The target is the cytoskeleton-binding toxin CbtA from Escherichia coli.

Target sequence: MKTLPVLPGQAASSRPSPVEIWQILLSRLLDQHYGLTLNDTPFADERVIEQHIEAGISLCDAVNFLVEKYALVRTDQPGFSACTRSQLINSIDILRARRATGLMTRDNYRTVNNITLGKYPEAK

Starting minibinder sequence: LERQARRMRRKIRRAAARDRRKMRSMTPRQKADALQGVELRLGNNVKAFLLQLEDEAGGNRRGFRRARRSVLREERRQLGALRRIVRRALAQ

The two are predicted to dock like this:
């Protein structure tokens, strides 16, 4: 190992910022359910993400706003049952994204939960 | 507008190439199922692109319509090619 595996502090990847949490989860949700990347949406701009967090907008609402605005269609439904599901995401989709991205660690779970619900702490 | 449309057409071509590579290892039935997903994903990408392009175009309706037509033509071309691959696979 010529470059040490500890070059970046291990804590840097274990304590993501609110913006980073949104980027990770949005990327997962958009890709999993709609086949889009962040760069396909206004959320490519970190300032847009910051504005949503500051406005107390939940992650679910942020994605569903895009779904309605762009008339997106879910890509992850079985072909045989596609006619029975809404094109919107729900709280179960959010929970699955939290698990799939590895953000629900003991150190992060409260922060991730609060941020995704638009309830980031009322810190002064 | 023309620059953004060229970029999007290239993106469509790259996405279709990637999907063709993934299909090589699939059974004919799997290819047909995959095509369904590809059509939906590509459709979402084009919808998002065209709405953002329309905003950027402002009052340039002729330029927007030309750019939109070129992107939609490319989408149709790439989906047609993928559909032919699936049709051939199903026909054995």
């Amino acid at each position: 190992m010529k470059t040490l595996p500890v070059l970046p502090g291990q804590a840097a990847s274990s304590r993501p910022s609110p913006v980073e949490i949104w980027q990770i989860l949005l990327s997962r949700l958009l890709d999993q359910h709609y086949g889009l990347t962040l760069n396909d949406t206004p959320f490519a701009d970190e300032r847009v993400i910051e504005q949503h967090i500051e406005a107390g907008i939940s992650l679910c609402d942020a994605v569903n706003f895009l779904v309605e605005k762009y008339a997106l269609v879910r890509t992850d439904q079985p072909g045989f049952s596609a006619c029975t599901r809404s094109q919107l995401i729900n709280s179960i989709d959010i929970l699955r994204a939290r698990r799939a991205t590895g953000l629900m660690t003991r150190d992060n779970y409260r922060t991730v939960n609060n941020i995704t619900l638009g309830k980031y702490p009322e810190a002064k | 507008l023309e620059r953004q449309a060229r970029r999007m057409r290239r993106k469509i071509r790259r996405a279709a190439a990637r999907d063709r590579r993934k299909m090589r290892s699939m059974t004919p039935r799997q290819k047909a199922d995959a095509l369904q997903g590809v059509e939906l994903r590509l459709g979402n990408n084009v919808k998002a692109f065209l709405l953002q392009l329309e905003d950027e175009a402002g009052g340039n309706r002729r330029g927007f319509r030309r750019a939109r037509r070129s992107v939609l033509r490319e989408e149709r071309r790439q989906l047609g090619a993928l559909r032919r691959i699936v049709r051939r696979a199903l026909a054995q």

Every structure and binding effect described here is computed, not measured.

## Variant 1: positions 44, 48 and 51

Here the binder swaps N44L, A48M and L51M sharply lower predicted binding. In the starting design, our first parent, Asn44 on helix 2 hydrogen-bonds to the backbone of target Tyr34 and Val73, which a leucine side chain cannot do. Binder Ala48 and Leu51 rest against target Tyr70, where methionines may fit poorly. The variant has no reliable modelled placement, so both explanations are inferences.

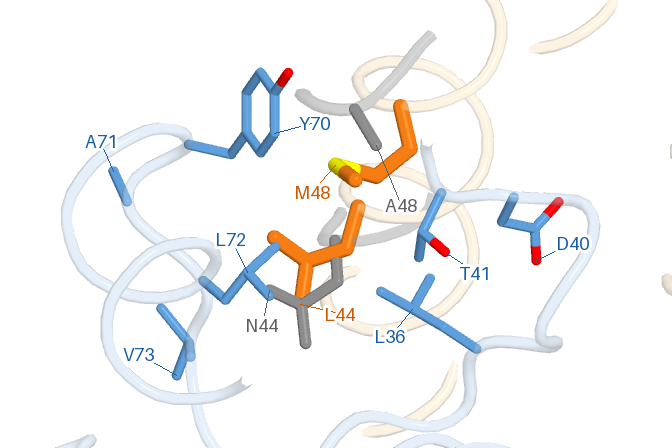
N44L and A48M near target Leu36, Tyr70 and Val73, with old side chains gray, new ones orange and target residues blue. Each close-up shows one of several predicted models, with close polar atoms joined by dashes; only those that persist from model to model count as bonds in the text.

## Variant 2: positions 25, 51 and 70

Together, S25G, L51S and S70A weaken predicted affinity. Binder Ser25 (helix 1) and Ser70 (helix 3) make no consistent contact, whereas Leu51 lies against target Lys69 and Tyr70. Serine may give up some of that packing, but the placement is uncertain and the other swaps could be responsible.

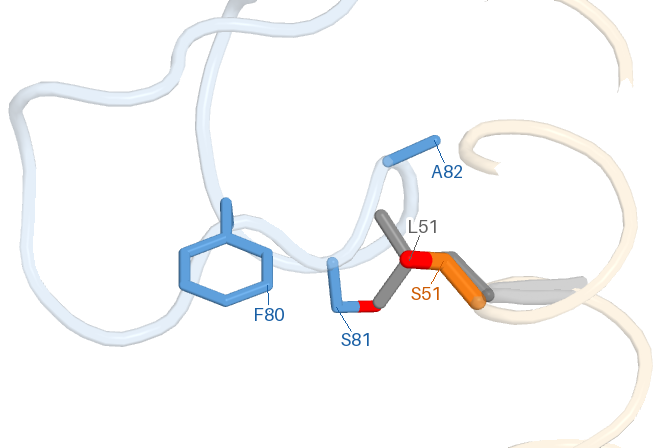
L51S near target Phe80, Ser81 and Ala82, with the old binder superimposed on the new pose.

## Variant 3: positions 44, 45 and 51

The combination N44L, N45M and L51M seems to hurt modelled binding badly. The parent's Asn45 hydrogen-bonds to the backbone of target Gly35, beside the bonds from binder Asn44. Replacing both amides with hydrophobic side chains plausibly removes what aligns helix 2, and no dependable pose emerges.

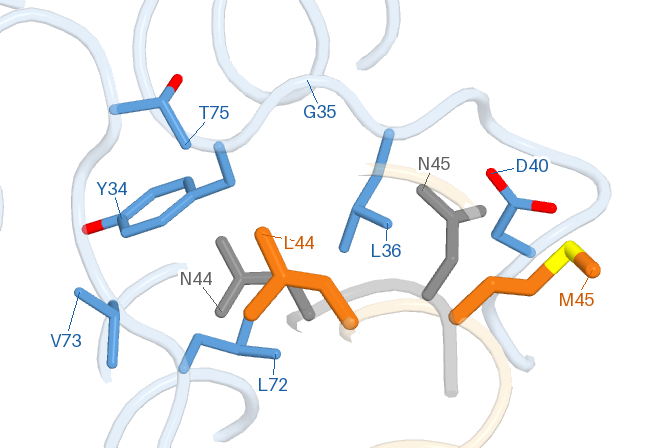
N44L and N45M near target Tyr34, Gly35 and Val73.

## Variant 4: positions 37, 45 and 52

The thing to know about G37T, N45M and Q52M is that they slightly strengthen the predicted interaction. Binder Met52 trades glutamine's hydrogen bond to the backbone of target Asp40 for packing against Asp40 and Thr41. Binder Met45 loses the bond to target Gly35 and only grazes Leu36 and Asp40. Binder Thr37 brushes target Thr75, which binder Arg41 no longer meets. The new packing may just outweigh these losses. This variant becomes the parent.

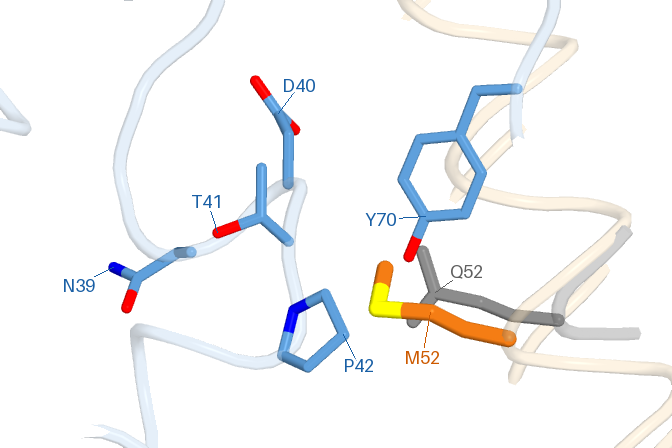
Q52M beside target Asp40, Thr41 and Pro42.

## Variant 5: positions 41, 45 and 52

Versus the parent, a variant with R41T, M45E and M52K is predicted to bind worse. Binder position 41 shifts from target Gly35 to Thr75, and Lys52 exchanges methionine's packing for a hydrogen bond to the backbone of target Asn39. Binder Glu45 brings a negative charge near target Asp40, which also loses its salt bridge with Lys11 on the binder's first helix. Poorer electrostatics may outweigh the added contacts.

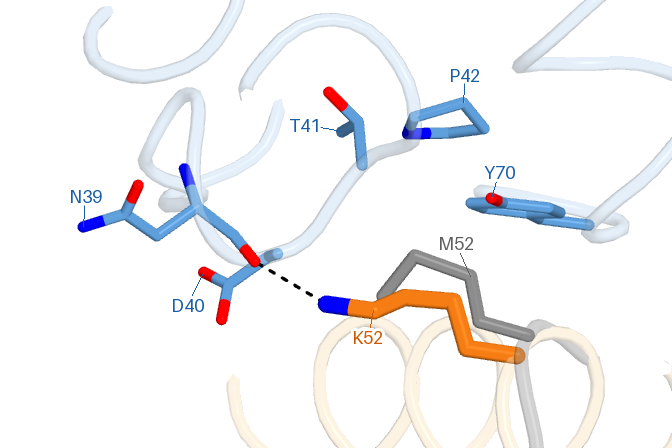
M52K beside target Asn39, Asp40 and Thr41.

## Variant 6: positions 41, 52 and 55

When R41T, M52S and D55W are applied, binding is expected to weaken. Serine is probably too short to reproduce the packing of binder Met52 against target Asp40 and Thr41, and tryptophan adds bulk where binder Asp55 has no regular partner. Without a trustworthy pose, the cause remains open.

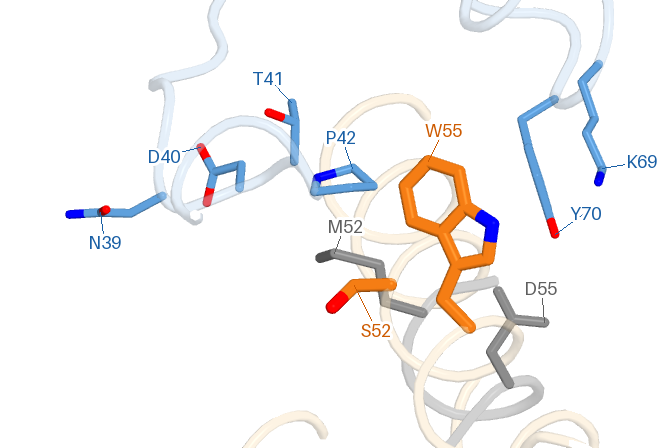
M52S and D55W near target Thr41, Lys69 and Tyr70.

## Variant 7: positions 41, 48 and 52

Here R41Q, A48K and M52T greatly lower computed binding. The parent's small Ala48 sits against target Tyr70, where a long, charged lysine may not fit, and threonine lacks the reach of binder Met52. The new contacts cannot be assigned with confidence.

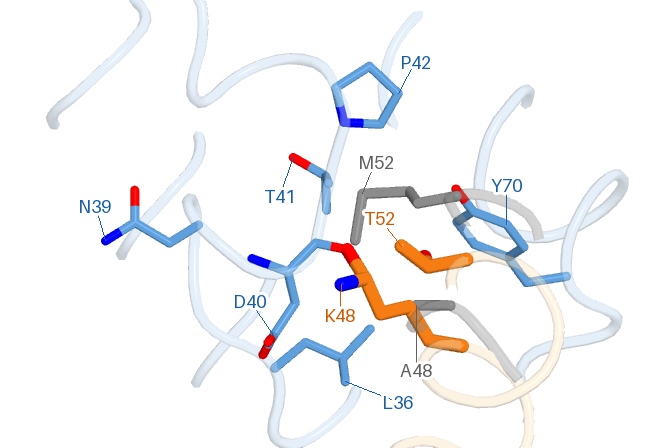
A48K and M52T near target Leu36, Thr41 and Tyr70.

## Variant 8: positions 41, 44 and 51

Together, R41H, N44V and L51V severely weaken predicted affinity. Besides bonding to the target backbone, binder Asn44 nestles against target Leu36 and Leu72. Valine offers no side-chain hydrogen bonds, and two β-branched residues may also destabilize helix 2. The model finds no convincing placement.

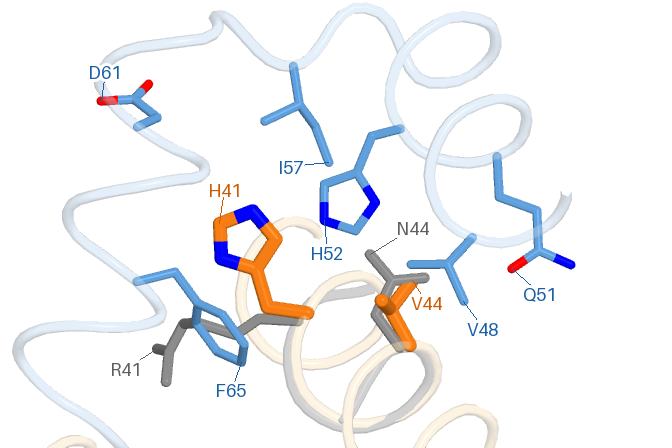
N44V and R41H near target Gln51, His52 and Phe65, with the old binder superimposed on the new pose.

## Variant 9: positions 40, 41 and 51

The combination L40Q, R41L and L51D seems about neutral for modelled binding. Binder Gln40 loses leucine's contact with target Val73 but keeps Thr75, which binder Leu41 now meets too. Binder Asp51 preserves the packing against target Lys69 and Tyr70, and both it and binder Asp55 form salt bridges with that lysine. Charge pairing may offset lost hydrophobic contact. The parent is kept.

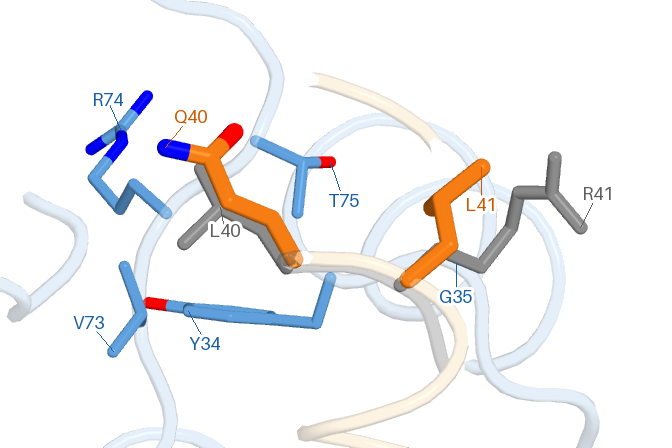
L40Q and R41L near target Gly35, Val73 and Thr75.

## Variant 10: positions 32, 40 and 47

The effect of A32P, L40I and K47R is to strengthen the predicted interaction. Binder Lys47 hydrogen-bonds to the backbone of target Ala71, and arginine's broader guanidinium group reaches that of Tyr70 as well. Binder Ile40 retains the packing against target Val73 and Thr75, while binder Pro32 makes no lasting contact. The added bond may help, but no swap is isolated. All three pass into the new parent.

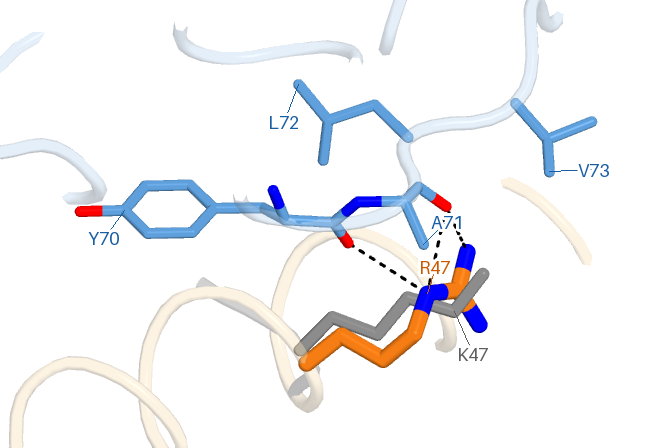
K47R beside target Tyr70 and Ala71.

## Variant 11: positions 15, 41 and 45

Versus the parent, a variant with A15D, R41S and M45E is predicted to bind far worse. Binder Ala15 has no regular target partner, while serine may forfeit Arg41's contact with target Gly35. Binder Glu45 could repel target Asp40, as suggested by variant 5, although this pose is too uncertain to confirm it.

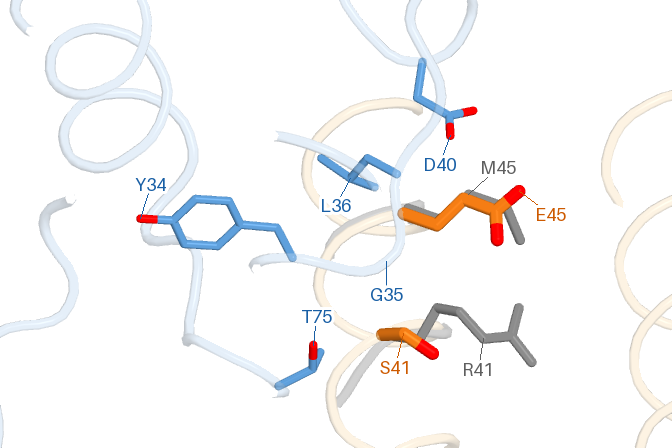
R41S and M45E near target Gly35, Leu36 and Asp40.

## Variant 12: positions 40, 41 and 52

When I40D, R41I and M52Y are applied, binding is expected to weaken greatly. The binder's new aspartate sets a charge against hydrophobic target Val73 and leaves target Thr75 to binder Ile41. In this parent, Met52 lies against target Thr41 and Pro42, but the stiffer tyrosine holds no contact. Either change could be costly.

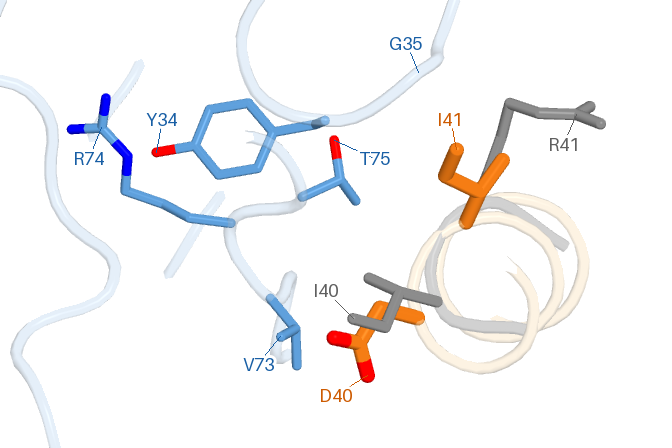
I40D and R41I near target Val73 and Thr75.

## Variant 13: positions 11, 37 and 47

Here K11T, T37H and R47Y sharply lower predicted binding. Binder Thr11 loses the salt bridge to target Asp40. Binder Tyr47 leans on target Tyr70 and Ala71 without arginine's hydrogen bonds to their backbone. Binder His37 gains a hydrogen bond to target Thr75, and packing appears at target Phe80, but these gains apparently cannot replace the two basic side chains.

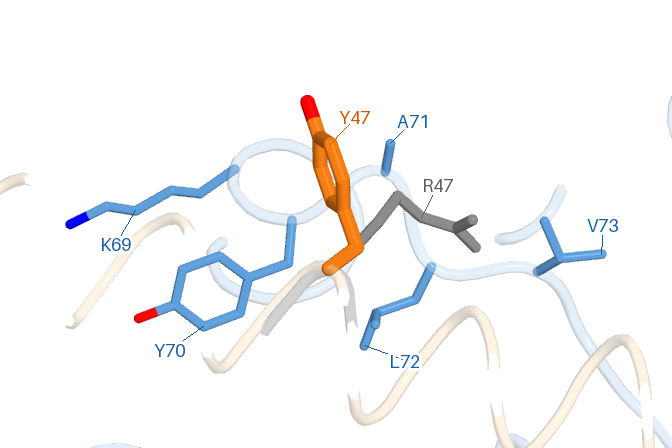
R47Y beside target Tyr70 and Ala71.

## Variant 14: positions 40, 47 and 51

Together, I40L, R47K and L51S greatly improve predicted affinity. Two swaps restore starting residues: binder Leu40 still covers target Val73 and Thr75, and binder Lys47 keeps only the backbone bond to target Ala71. Binder Ser51 touches target Tyr70, as the parent's leucine does. These contacts do not explain the gain. Because L51S also appears in the unfavorable variant 2, the accompanying residues probably matter. This variant becomes the parent.

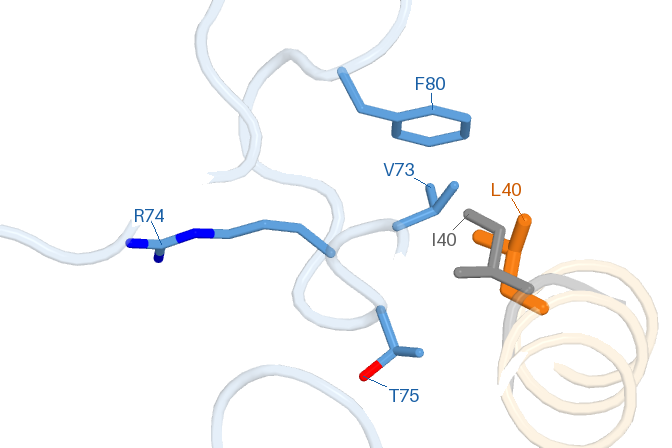
I40L near target Val73, Thr75 and Phe80.

## Variant 15: positions 37, 44 and 48

The combination T37H, N44I and A48M seems to hurt modelled binding severely. Binder Thr37 only skims target Thr75, so the other positions are likelier causes. Isoleucine cannot make binder Asn44's hydrogen bonds, and methionine may crowd target Tyr70. No reliable pose is available to check either idea.

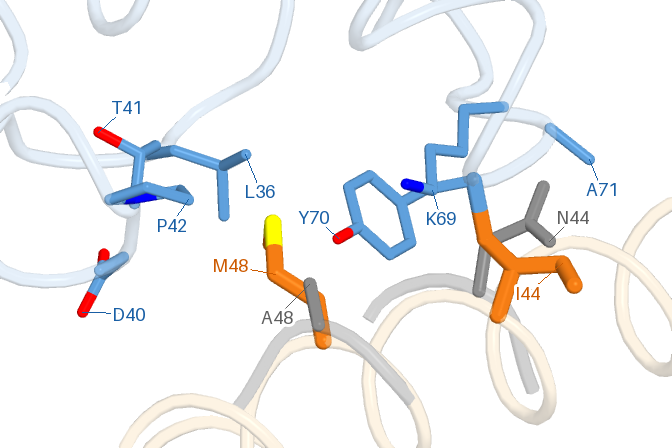
N44I and A48M near target Leu36 and Tyr70, with the old binder superimposed on the new pose.

## Variant 16: positions 45, 52 and 55

The thing to know about M45N, M52Q and D55E is that they weaken the predicted interaction. Binder Asn45 and Gln52 recover their bonds to the backbone of target Gly35 and Asp40, and binder Glu55 keeps the parent's salt bridge to target Lys69. Glutamine still meets target Tyr70 but loses methionine's packing against Thr41 and Pro42. As in variant 4, that packing appears worth more than the hydrogen bonds.

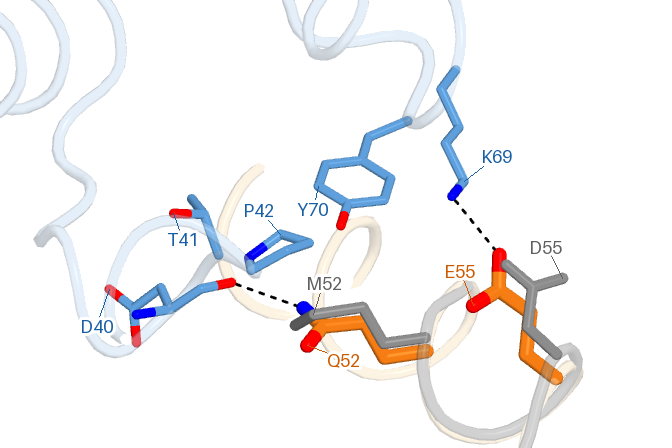
M52Q and D55E near target Thr41, Pro42 and Lys69.

## Variant 17: positions 36, 37 and 43

Versus the parent, a variant with Q36E, T37I and G43K is predicted to bind about equally well. Binder Glu36 and Ile37 now rest on target Pro78, and the glutamate hydrogen-bonds to the backbone of target Gly79. Binder Lys43, like the glycine it replaces, has no consistent partner. The new contacts seem to add little, and the parent is kept.

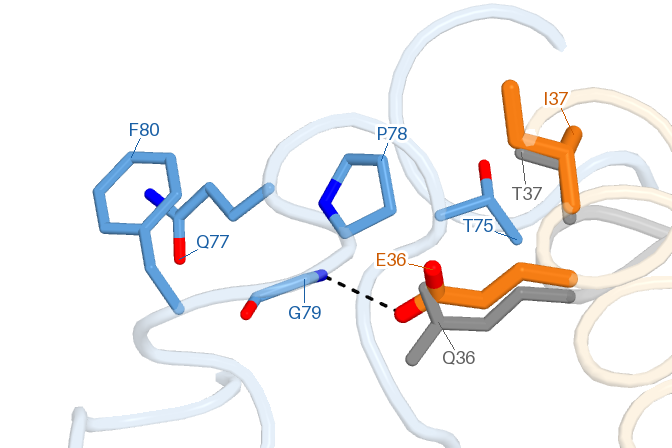
Q36E and T37I near target Thr75, Pro78 and Gly79.

## What the target wants

The best design is variant 14, which carries A32P, G37T, N45M, L51S and Q52M and is predicted to bind far better than the start.

Final sequence: LERQARRMRRKIRRAAARDRRKMRSMTPRQKPDALQTVELRLGNMVKAFLSMLEDEAGGNRRGFRRARRSVLREERRQLGALRRIVRRALAQ

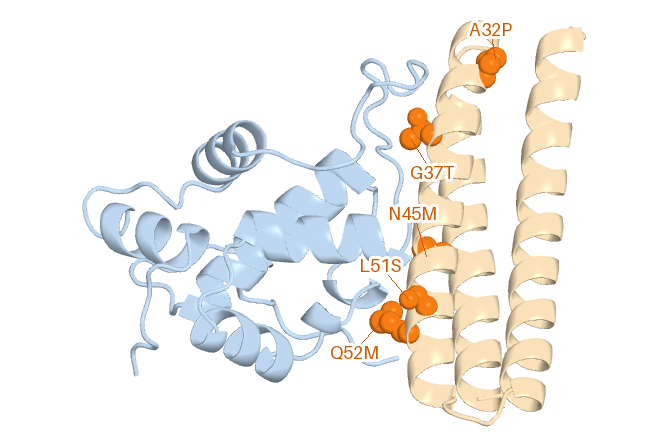
The final complex, with the target pale blue, the binder pale orange and side chains that differ from the start as orange spheres.

The predictions favor a helix whose side chains hydrogen-bond to the backbone of CbtA's loops: asparagine at binder position 44 for target Tyr34 and Val73, and lysine or arginine at 47 for target Ala71. Around these, they favor leucine at 40 against target Val73 and Thr75, arginine at 41 against target Gly35, a small alanine at 48 against target Tyr70, and flexible methionine at 52 across target Thr41, Pro42 and Tyr70. Binder Lys11 and Asp55 complement the charges of target Asp40 and Lys69. Position 51 can accept a small polar residue.

The predictions disfavor hydrophobic residues at binder position 44, long side chains at 48, acids at 40 or 45, and loss of Met52 or the basic residues at 11 and 47. Because every variant combines several swaps, each preference is an inference.